# A minibinder against a SPOR domain-containing protein

A tryptophan projects from a helix of the target, a SPOR domain-containing protein from Actinomycetes, with small alanines and charged side chains nearby. A 94-residue minibinder was varied against this surface. All structures and binding outcomes described here were computed, not measured.

Target sequence: MTDGSLIVESLKVGTHLKDLRIEAREIYRFRPQNVGAGQPDVWTVIEFSVAAARAAEVAEAISGALDQPGWYADLRSADETFVVFPGRVLRYARGDRAARAEARAVGWTFGVPEHQLDWSE

Starting binder: GVRLDERDGRLHVTLEELERQFAGVKTFEQARRAIKRFARLVREEMRRLGRSSLEEFLILVIIGYNFALAYLIETEEDKERFEAWFREHLKELQ

The predicted pose of the binder on its target:
Amino acid sequence: MTDGSLIVESLKVGTHLKDLRIEAREIYRFRPQNVGAGQPDVWTVIEFSVAAARAAEVAEAISGALDQPGWYADLRSADETFVVFPGRVLRYARGDRAARAEARAVGWTFGVPEHQLDWSE
Amino acid sequence: GVRLDERDGRLHVTLEELERQFAGVKTFEQARRAIKRFARLVREEMRRLGRSSLEEFLILVIIGYNFALAYLIETEEDKERFEAWFREHLKELQ
């Protein structure tokens, strides 16, 4: 199983994510600290799980739906991390320090506030 | 120099090369000197490889920055100094 986090407000207006076949494990809302330009002050988060065989497809679907600037999503299993940006998915083995540093650098170029580039190793 | 590998049309830097380039970094001052050297070496190697993309250069330099910040600098105070310094001086590293 692969787990993922999706901020609903990160999706472009008009997005239809159909037939993802994800299991919503938790849905919550909160007021994040220090939001970036264009980010709303209330976020709705879906923590979900999905079959490992479908993780890449779900990551790609989210990548096509993410708004700009400043948003990303991530998925993770015991072995892999997917970091998802608008039109781009970076996939690497968990604990790969160089790959994580690269994903953070790419996030920087998409305008993600540095303190938000804090997904697990 | 610095070794840059090409994968899928993009330049990458390996973990081994990052560890080599940033060997011994523990403090803000060491990180500042190392990232300045790293940026110069990346620029030189990109030129030798016929690469001139500012975006590609910035990504490589920011990779080094994130590596040193996350894994090498020992104290939170030095990490905060390095973060502030890097954001202030990134344009000068170009």
């Amino acid at each position: 199983m692969t787990d993922g986090s999706l901020i609903v407000e990160s999706l472009k207006v008009g997005t239809h994510l159909k037939d993802l076949r994800i299991e919503a494990r938790e849905i919550y809302r909160f007021r994040p600290q220090n939001v970036g330009a264009g980010q709303p002050d209330v976020w709705t988060v879906i923590e979900f799980s999905v079959a490992a065989a479908r993780a890449a497809e779900v990551a790609e679907a989210i990548s096509g739906a993410l708004d700009q600037p400043g948003w990303y999503a991530d998925l993770r299993s015991a072995d892999e991390t997917f970091v998802v940006f608008p039109g781009r998915v970076l996939r690497y083995a968990r604990g790969d320090r160089a790959a994580r540093a690269e994903a953070r650098a790419v996030g920087w170029t998409f305008g993600v506030p540095e303190h938000q580039l804090d997904w697990s190793e | 120099g610095v070794r840059l590998d090409e994968r899928d049309g993009r330049l990458h830097v390996t973990l081994e090369e990052l560890e080599r380039q940033f060997a011994g970094v523990k403090t803000f001052e060491q990180a500042r000197r190392a990232i300045k050297r790293f940026a110069r070496l990346v620029r030189e190697e990109m030129r030798r490889l016929g690469r001139s993309s500012l975006e590609e250069f910035l990504i490589l330099v920011i990779i080094g920055y994130n590596f040193a910040l996350a894994y090498l600098i020992e104290t939170e105070e030095d990490k905060e100094r390095f973060e502030a310094w890097f954001r202030e001086h990134l344009k000068e590293l170009q």

The binder's third helix lay along the target from Arg97 to Glu114. Its fourth helix met the tryptophan, Trp108, and its first approached target Ala98. Each step mutated the parent, meaning the best design so far, and was compared with it.

## Around the target helix

In step 1, binder Leu15 was changed to Gln, and the variant was predicted to show far stronger binding than its parent. Leucine had only grazed target Arg97 and Ala98. Glutamine rested against Arg97 and hydrogen-bonded to its backbone, while binder Asn66 gained a bond to the backbone of target Ala101. An amide plausibly suited the exposed backbone better than a hydrocarbon did. Gln15 was carried forward.

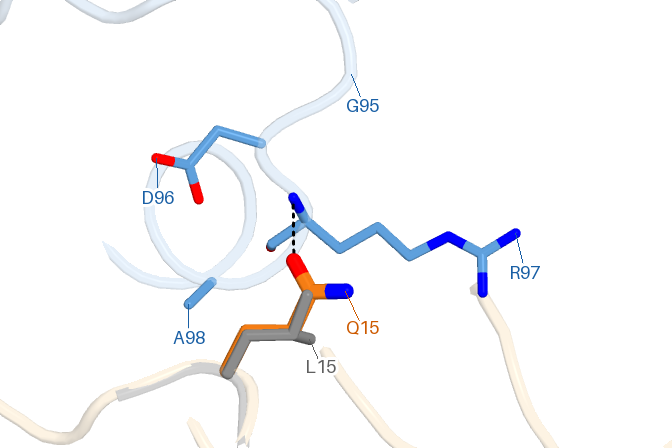
Binder Leu15 to Gln beside target Gly95, Asp96, Arg97 and Ala98, with the old side chain gray, the new one orange and target residues blue. These views use one predicted model apiece and draw its polar contacts as dashes; only those that persist from model to model count as bonds in the text.

Step 2, Ile62 to Arg, had essentially no effect on predicted binding. Arginine lay against target Ala105 and Trp108 as isoleucine had, perhaps using its aliphatic stem. Binder Tyr65 and Phe86 lost contact with Trp108, and binder Arg87 lost its salt bridge to target Glu114, without evident net cost. Ile62 stayed.

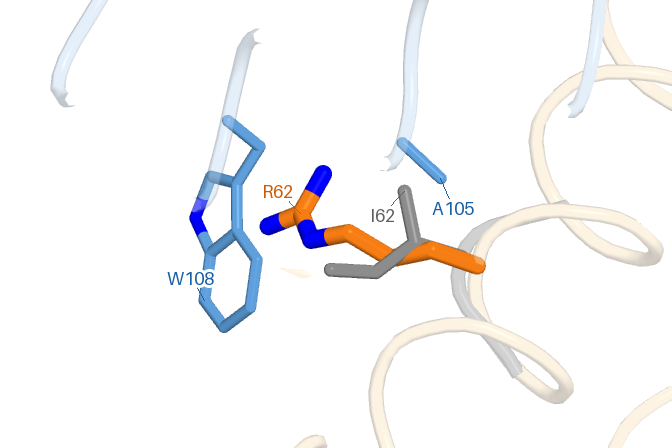
Binder Ile62 to Arg beside target Ala105 and Trp108.

Step 3 combined Arg10 to Glu with Val13 to Glu, which left the modelled binder holding the target less tightly. Arg10 had touched target Arg88 despite their like charges, whereas Glu10 found no steady partner. Binder position 13 brushed target Ala98 either way. Reversing the charge thus produced no salt bridge, but neither mutation could be blamed alone. Both were dropped.

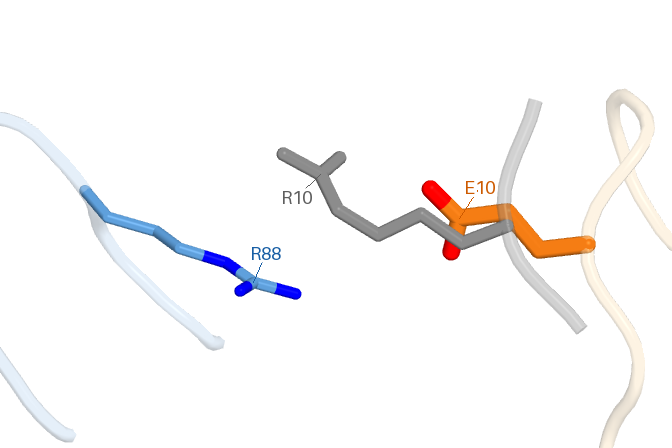
Binder Arg10 to Glu with target Arg88.

## The charged flanks at Arg97 and Glu114

Bearing Tyr71 to Glu in step 4, the binder was predicted to bind far less strongly. Glutamate kept tyrosine's contact with target Arg97 and added a salt bridge to it. Elsewhere, however, contacts with target Arg88 and Thr109 disappeared, along with Asn66's bond to the target backbone. The ring may have helped seat the binder, and Tyr71 was retained.

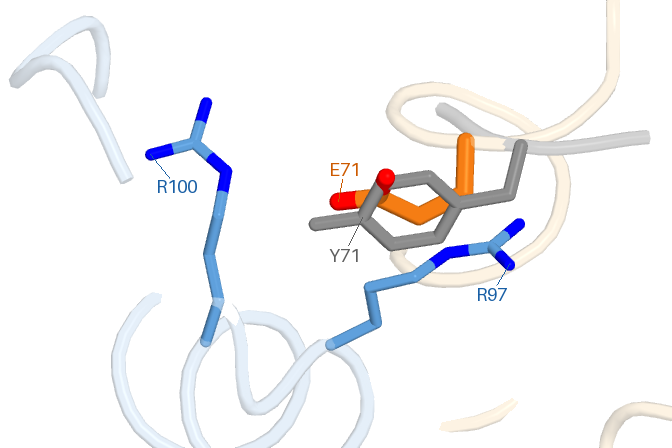
Binder Tyr71 to Glu with target Arg97 and Arg100.

Once Arg87 to Tyr entered the sequence in step 5, computed affinity was far lower. Both side chains leaned on target Trp108, but the salt bridge to target Glu114 became a hydrogen bond from a neutral group. This suggested that positive charge mattered there. The parent was kept.

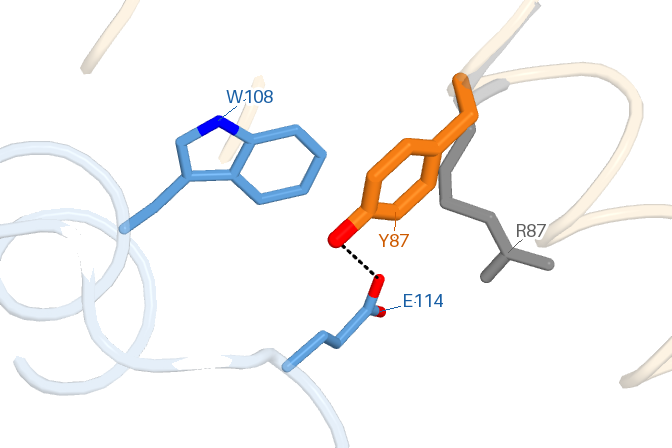
Binder Arg87 to Tyr with target Trp108 and Glu114.

Step 6, Glu83 to Arg, was predicted to favor complex formation. Glu83 had placed a negative charge close to target Glu114. Arginine made only glancing contact with that residue, so relief of repulsion was a likelier explanation than a new bond. Arg83 joined the parent, whose model also showed binder Tyr71 hydrogen-bonded to target Glu121.

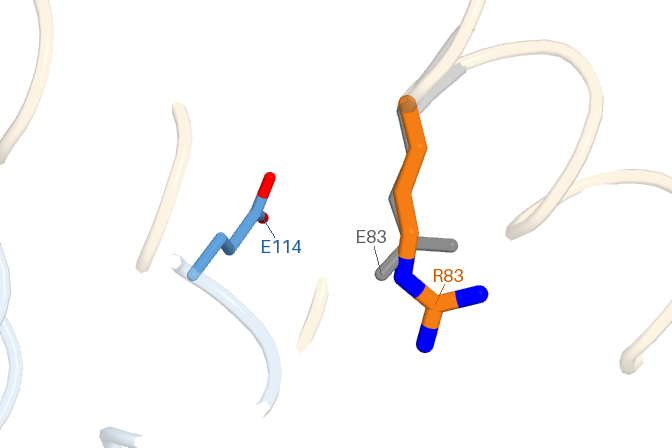
Binder Glu83 to Arg with target Glu114.

Step 7 paired Ala70 to Asp with Tyr71 to Glu, giving a variant expected to show far weaker binding. Asp70 formed a salt bridge with target Arg104, where alanine had made no steady contact. Glu71 paired with target Arg97 but lost the bond to Glu121. Given step 4, removing the tyrosine could have accounted for the decline. The pair was discarded.

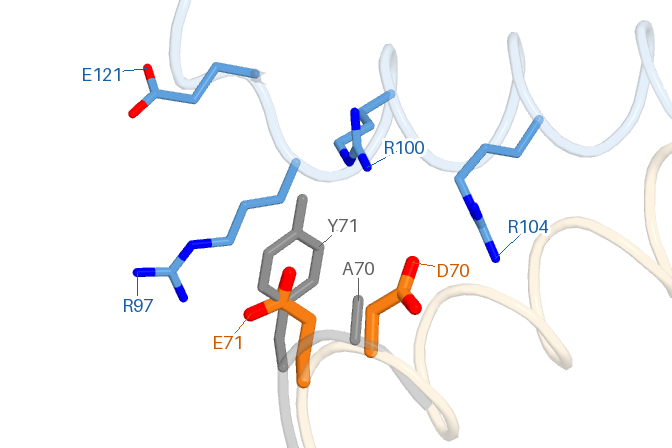
Binder Ala70 to Asp and Tyr71 to Glu with target Arg97, Arg100, Arg104 and Glu121.

## The faces of the third and fourth helices

Step 8, Ile62 to Ser with Ile63 to Tyr, greatly weakened predicted binding. Ile62 had covered target Ala105 and Trp108, and Ile63 had covered Ala101 and Glu102. The variant could not be placed reliably on the target, so its contacts were unknown. Lost nonpolar surface at 62 and crowding at 63 were both possible causes. Neither mutation was kept.

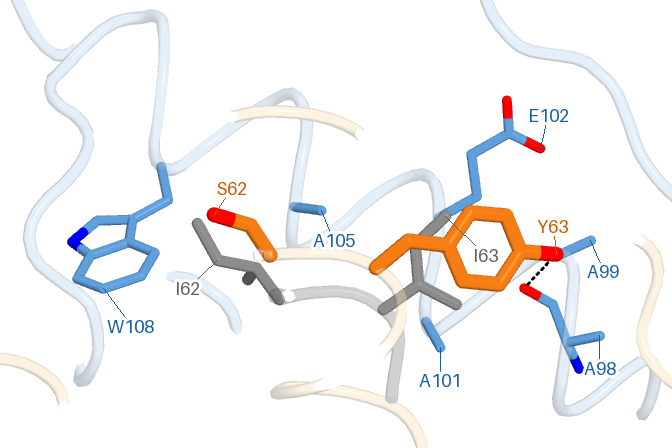
Binder Ile62 to Ser and Ile63 to Tyr with target Ala98, Ala99, Ala101, Glu102, Ala105 and Trp108.

In step 9, Thr14 to Ser and Tyr65 to Trp left the binder attached far less tightly in the prediction. Position 14 skimmed target Ala98 before and after. Trp65 still met target Trp108 and Glu114 but lacked tyrosine's hydrogen bond to the latter. Binder Leu90 also left Trp108, and Asn66 lost its bond to the target backbone. These changes pointed toward position 65 without isolating it, and the parent stood.

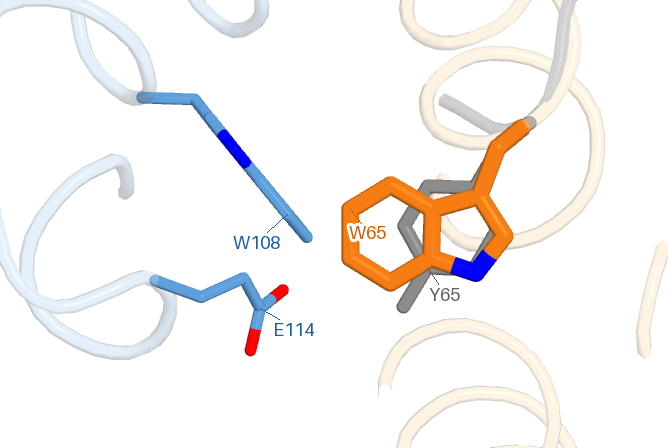
Binder Tyr65 to Trp with target Trp108 and Glu114.

Bearing Tyr71 to Glu in step 10, now alongside Arg83, the binder was again predicted to bind far less strongly. A salt bridge to target Arg97 appeared and the hydrogen bond to target Glu121 vanished. Charge pairing apparently could not replace the tyrosine, which stayed.

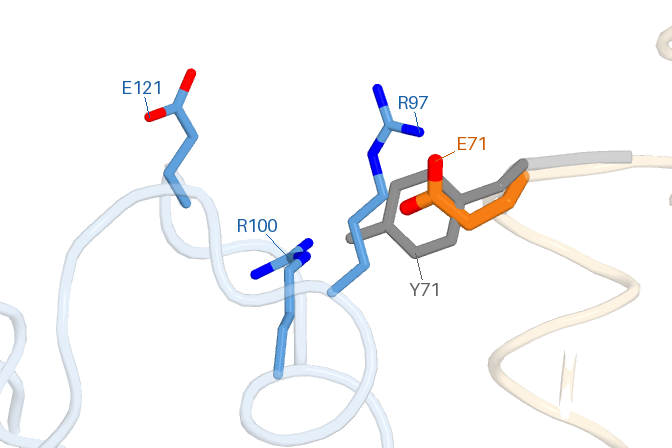
Binder Tyr71 to Glu with target Arg97, Arg100 and Glu121.

With Arg83 to Gln in place in step 11, expected affinity was about unchanged. Glutamine hydrogen-bonded to target Glu114, which arginine had hardly reached, while binder Tyr71 lost its bond to target Glu121. That a neutral residue served as well supported the inference that removing the acid at 83 was what counted. Arg83 remained.

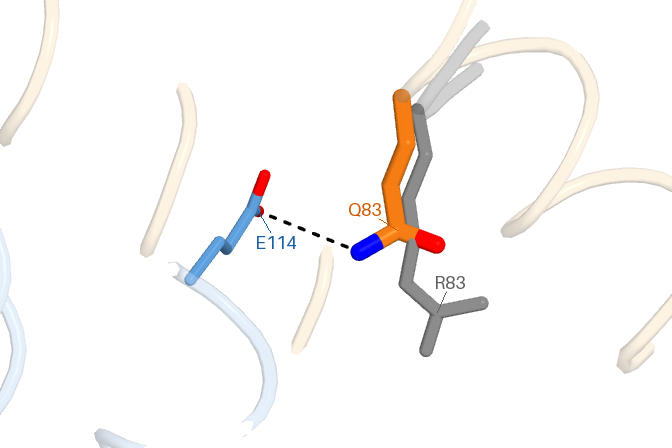
Binder Arg83 to Gln with target Glu114.

Step 12, Phe86 to Tyr, was computed to strongly disfavor complex formation. Either ring contacted target Trp108, but binder Leu90 no longer did so in the variant. The added hydroxyl may have disturbed the nonpolar cluster around the tryptophan. Phe86 was kept.

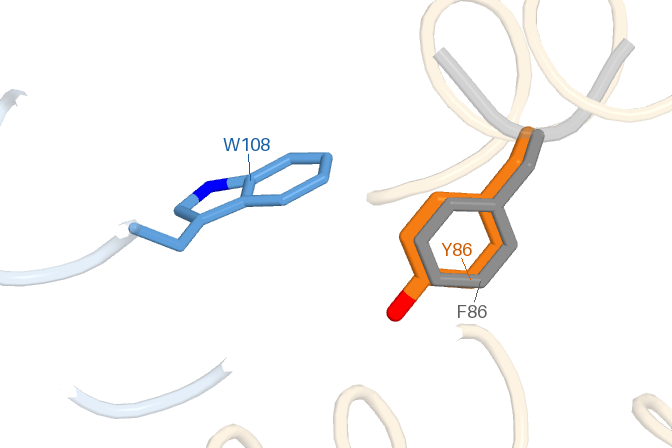
Binder Phe86 to Tyr with target Trp108.

## The stretch from Arg97 to Arg104

The Tyr71 to Phe variant of step 13 was predicted to show far weaker binding. The ring still lay against target Arg97, but without a hydroxyl it could not bond to Glu121. Because that bond had disappeared harmlessly in step 11, the contacts did not fully explain the loss. The parent was unchanged.

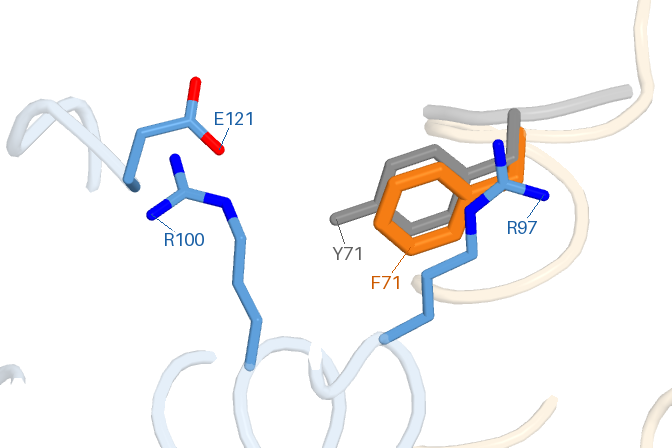
Binder Tyr71 to Phe with target Arg97, Arg100 and Glu121.

Step 14, Phe67 to Val, weakened modelled binding. Phenylalanine had pressed against target Arg97, whereas valine merely brushed Ala101. Binder Gln15 shifted from target Arg97 to Ala98, and binder Leu18 lost its contact with Ala98. The large ring seemed to support the first helix's placement, and it was retained.

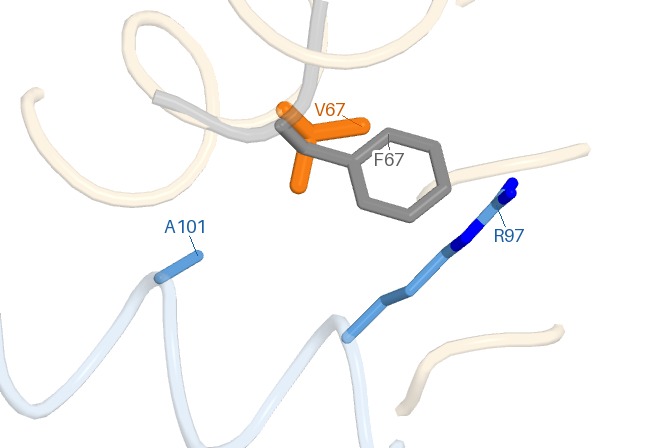
Binder Phe67 to Val with target Arg97 and Ala101.

In step 15, Asn66 to Arg was expected to leave the binder holding far less tightly. Asparagine had hydrogen-bonded to target Arg104 and the Ala101 backbone. Arginine lost those bonds, brought like charge near Arg104 and paired with target Glu114, while binder Arg87 lost its hold on Glu114 and Trp108. The longer side chain probably competed with an existing partner. Asn66 stayed.

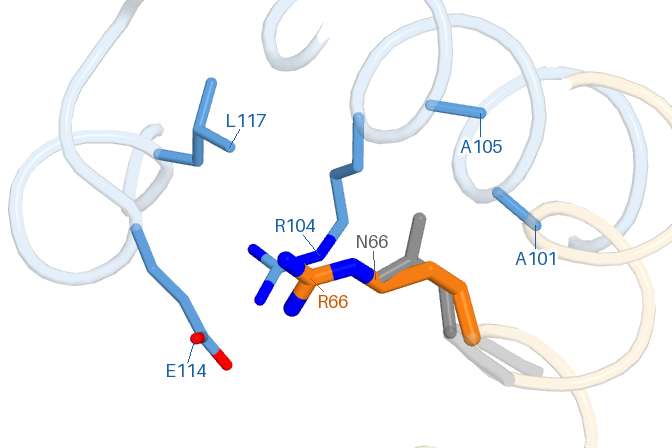
Binder Asn66 to Arg with target Ala101, Arg104, Ala105, Glu114 and Leu117.

Bearing both Tyr71 to His and Phe86 to Gln in step 16, the binder was predicted to bind far less strongly. Tyr71 had engaged target Arg97 and Glu121, and Phe86 had engaged Trp108. No dependable arrangement of the complex emerged, so the damage could not be apportioned. Both mutations were dropped.

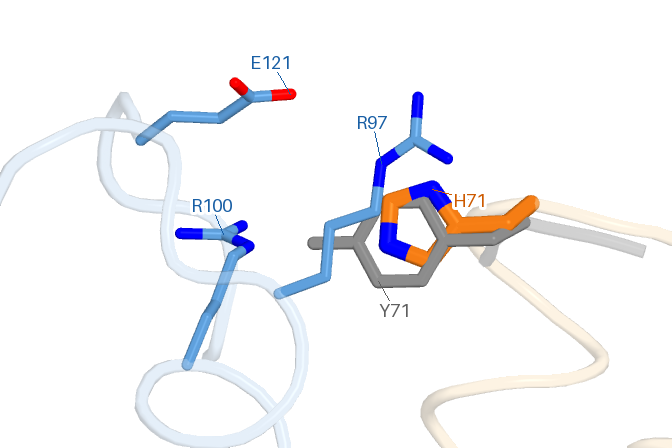
Binder Tyr71 to His with target Arg97, Arg100 and Glu121.

Once Phe67 to Leu was introduced in step 17, computed affinity was far lower. Leucine scarcely reached target Arg97 and Ala101, and binder Gln15 and Leu18 responded as they had with valine. Hydrophobicity alone appeared insufficient, although the contacts did not show why leucine cost more. Phe67 remained.

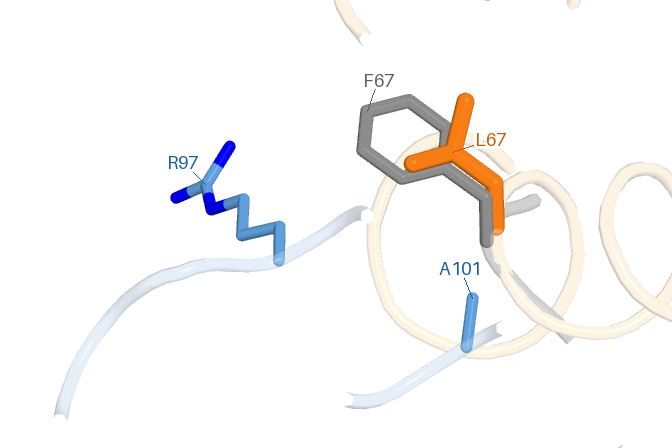
Binder Phe67 to Leu with target Arg97 and Ala101.

Step 18, Ile63 to Thr with Ala70 to Asp, was predicted to favor complex formation. Threonine preserved the contacts with target Ala101 and Glu102, and Asp70 added a salt bridge to target Arg104. Binder Ile59 gained contact with target Val106, while Tyr71 lost its bond to target Glu121 and Arg87 left Trp108. The bridge, now with Tyr71 present, may have helped, as may a more polar neighbor for Glu102, but neither mutation was tested alone. Both were kept.

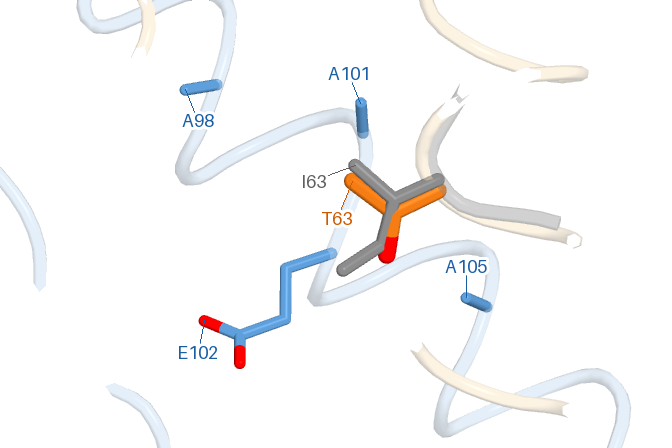
Binder Ile63 to Thr with target Ala98, Ala101, Glu102 and Ala105.

## The whole interface

The best design carried Leu15 to Gln, Ile63 to Thr, Ala70 to Asp and Glu83 to Arg. It was predicted to bind far better than the start, with a confidently modelled interface.

Final binder: GVRLDERDGRLHVTQEELERQFAGVKTFEQARRAIKRFARLVREEMRRLGRSSLEEFLILVITGYNFALDYLIETEEDKERFRAWFREHLKELQ

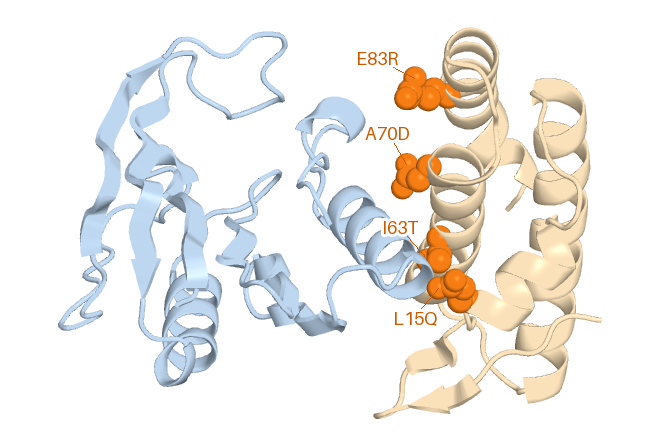
The final complex, with the target pale blue, the binder pale orange and side chains that differ from the start as orange spheres.

The predictions favored surrounding target Trp108 with binder Ile62, Tyr65, Phe86 and Leu90, although arginine was tolerated at 62. At target Arg97 they favored phenylalanine at binder position 67 and specifically tyrosine at 71. The amides of Gln15 and Asn66 supplied hydrogen bonds to the target backbone. Near target Glu114, the preference was for arginine at 87 and a neutral polar or positive residue at 83. Thr63 and Asp70 were favored as a pair, facing target Ala101 and Arg104 respectively.

The predictions argued against an acid at 83, a hydroxyl on the ring at 86, smaller aliphatic residues at 67 and a long cation at 66. They also disfavored giving up a well-seated ring or amide for the sake of a new salt bridge.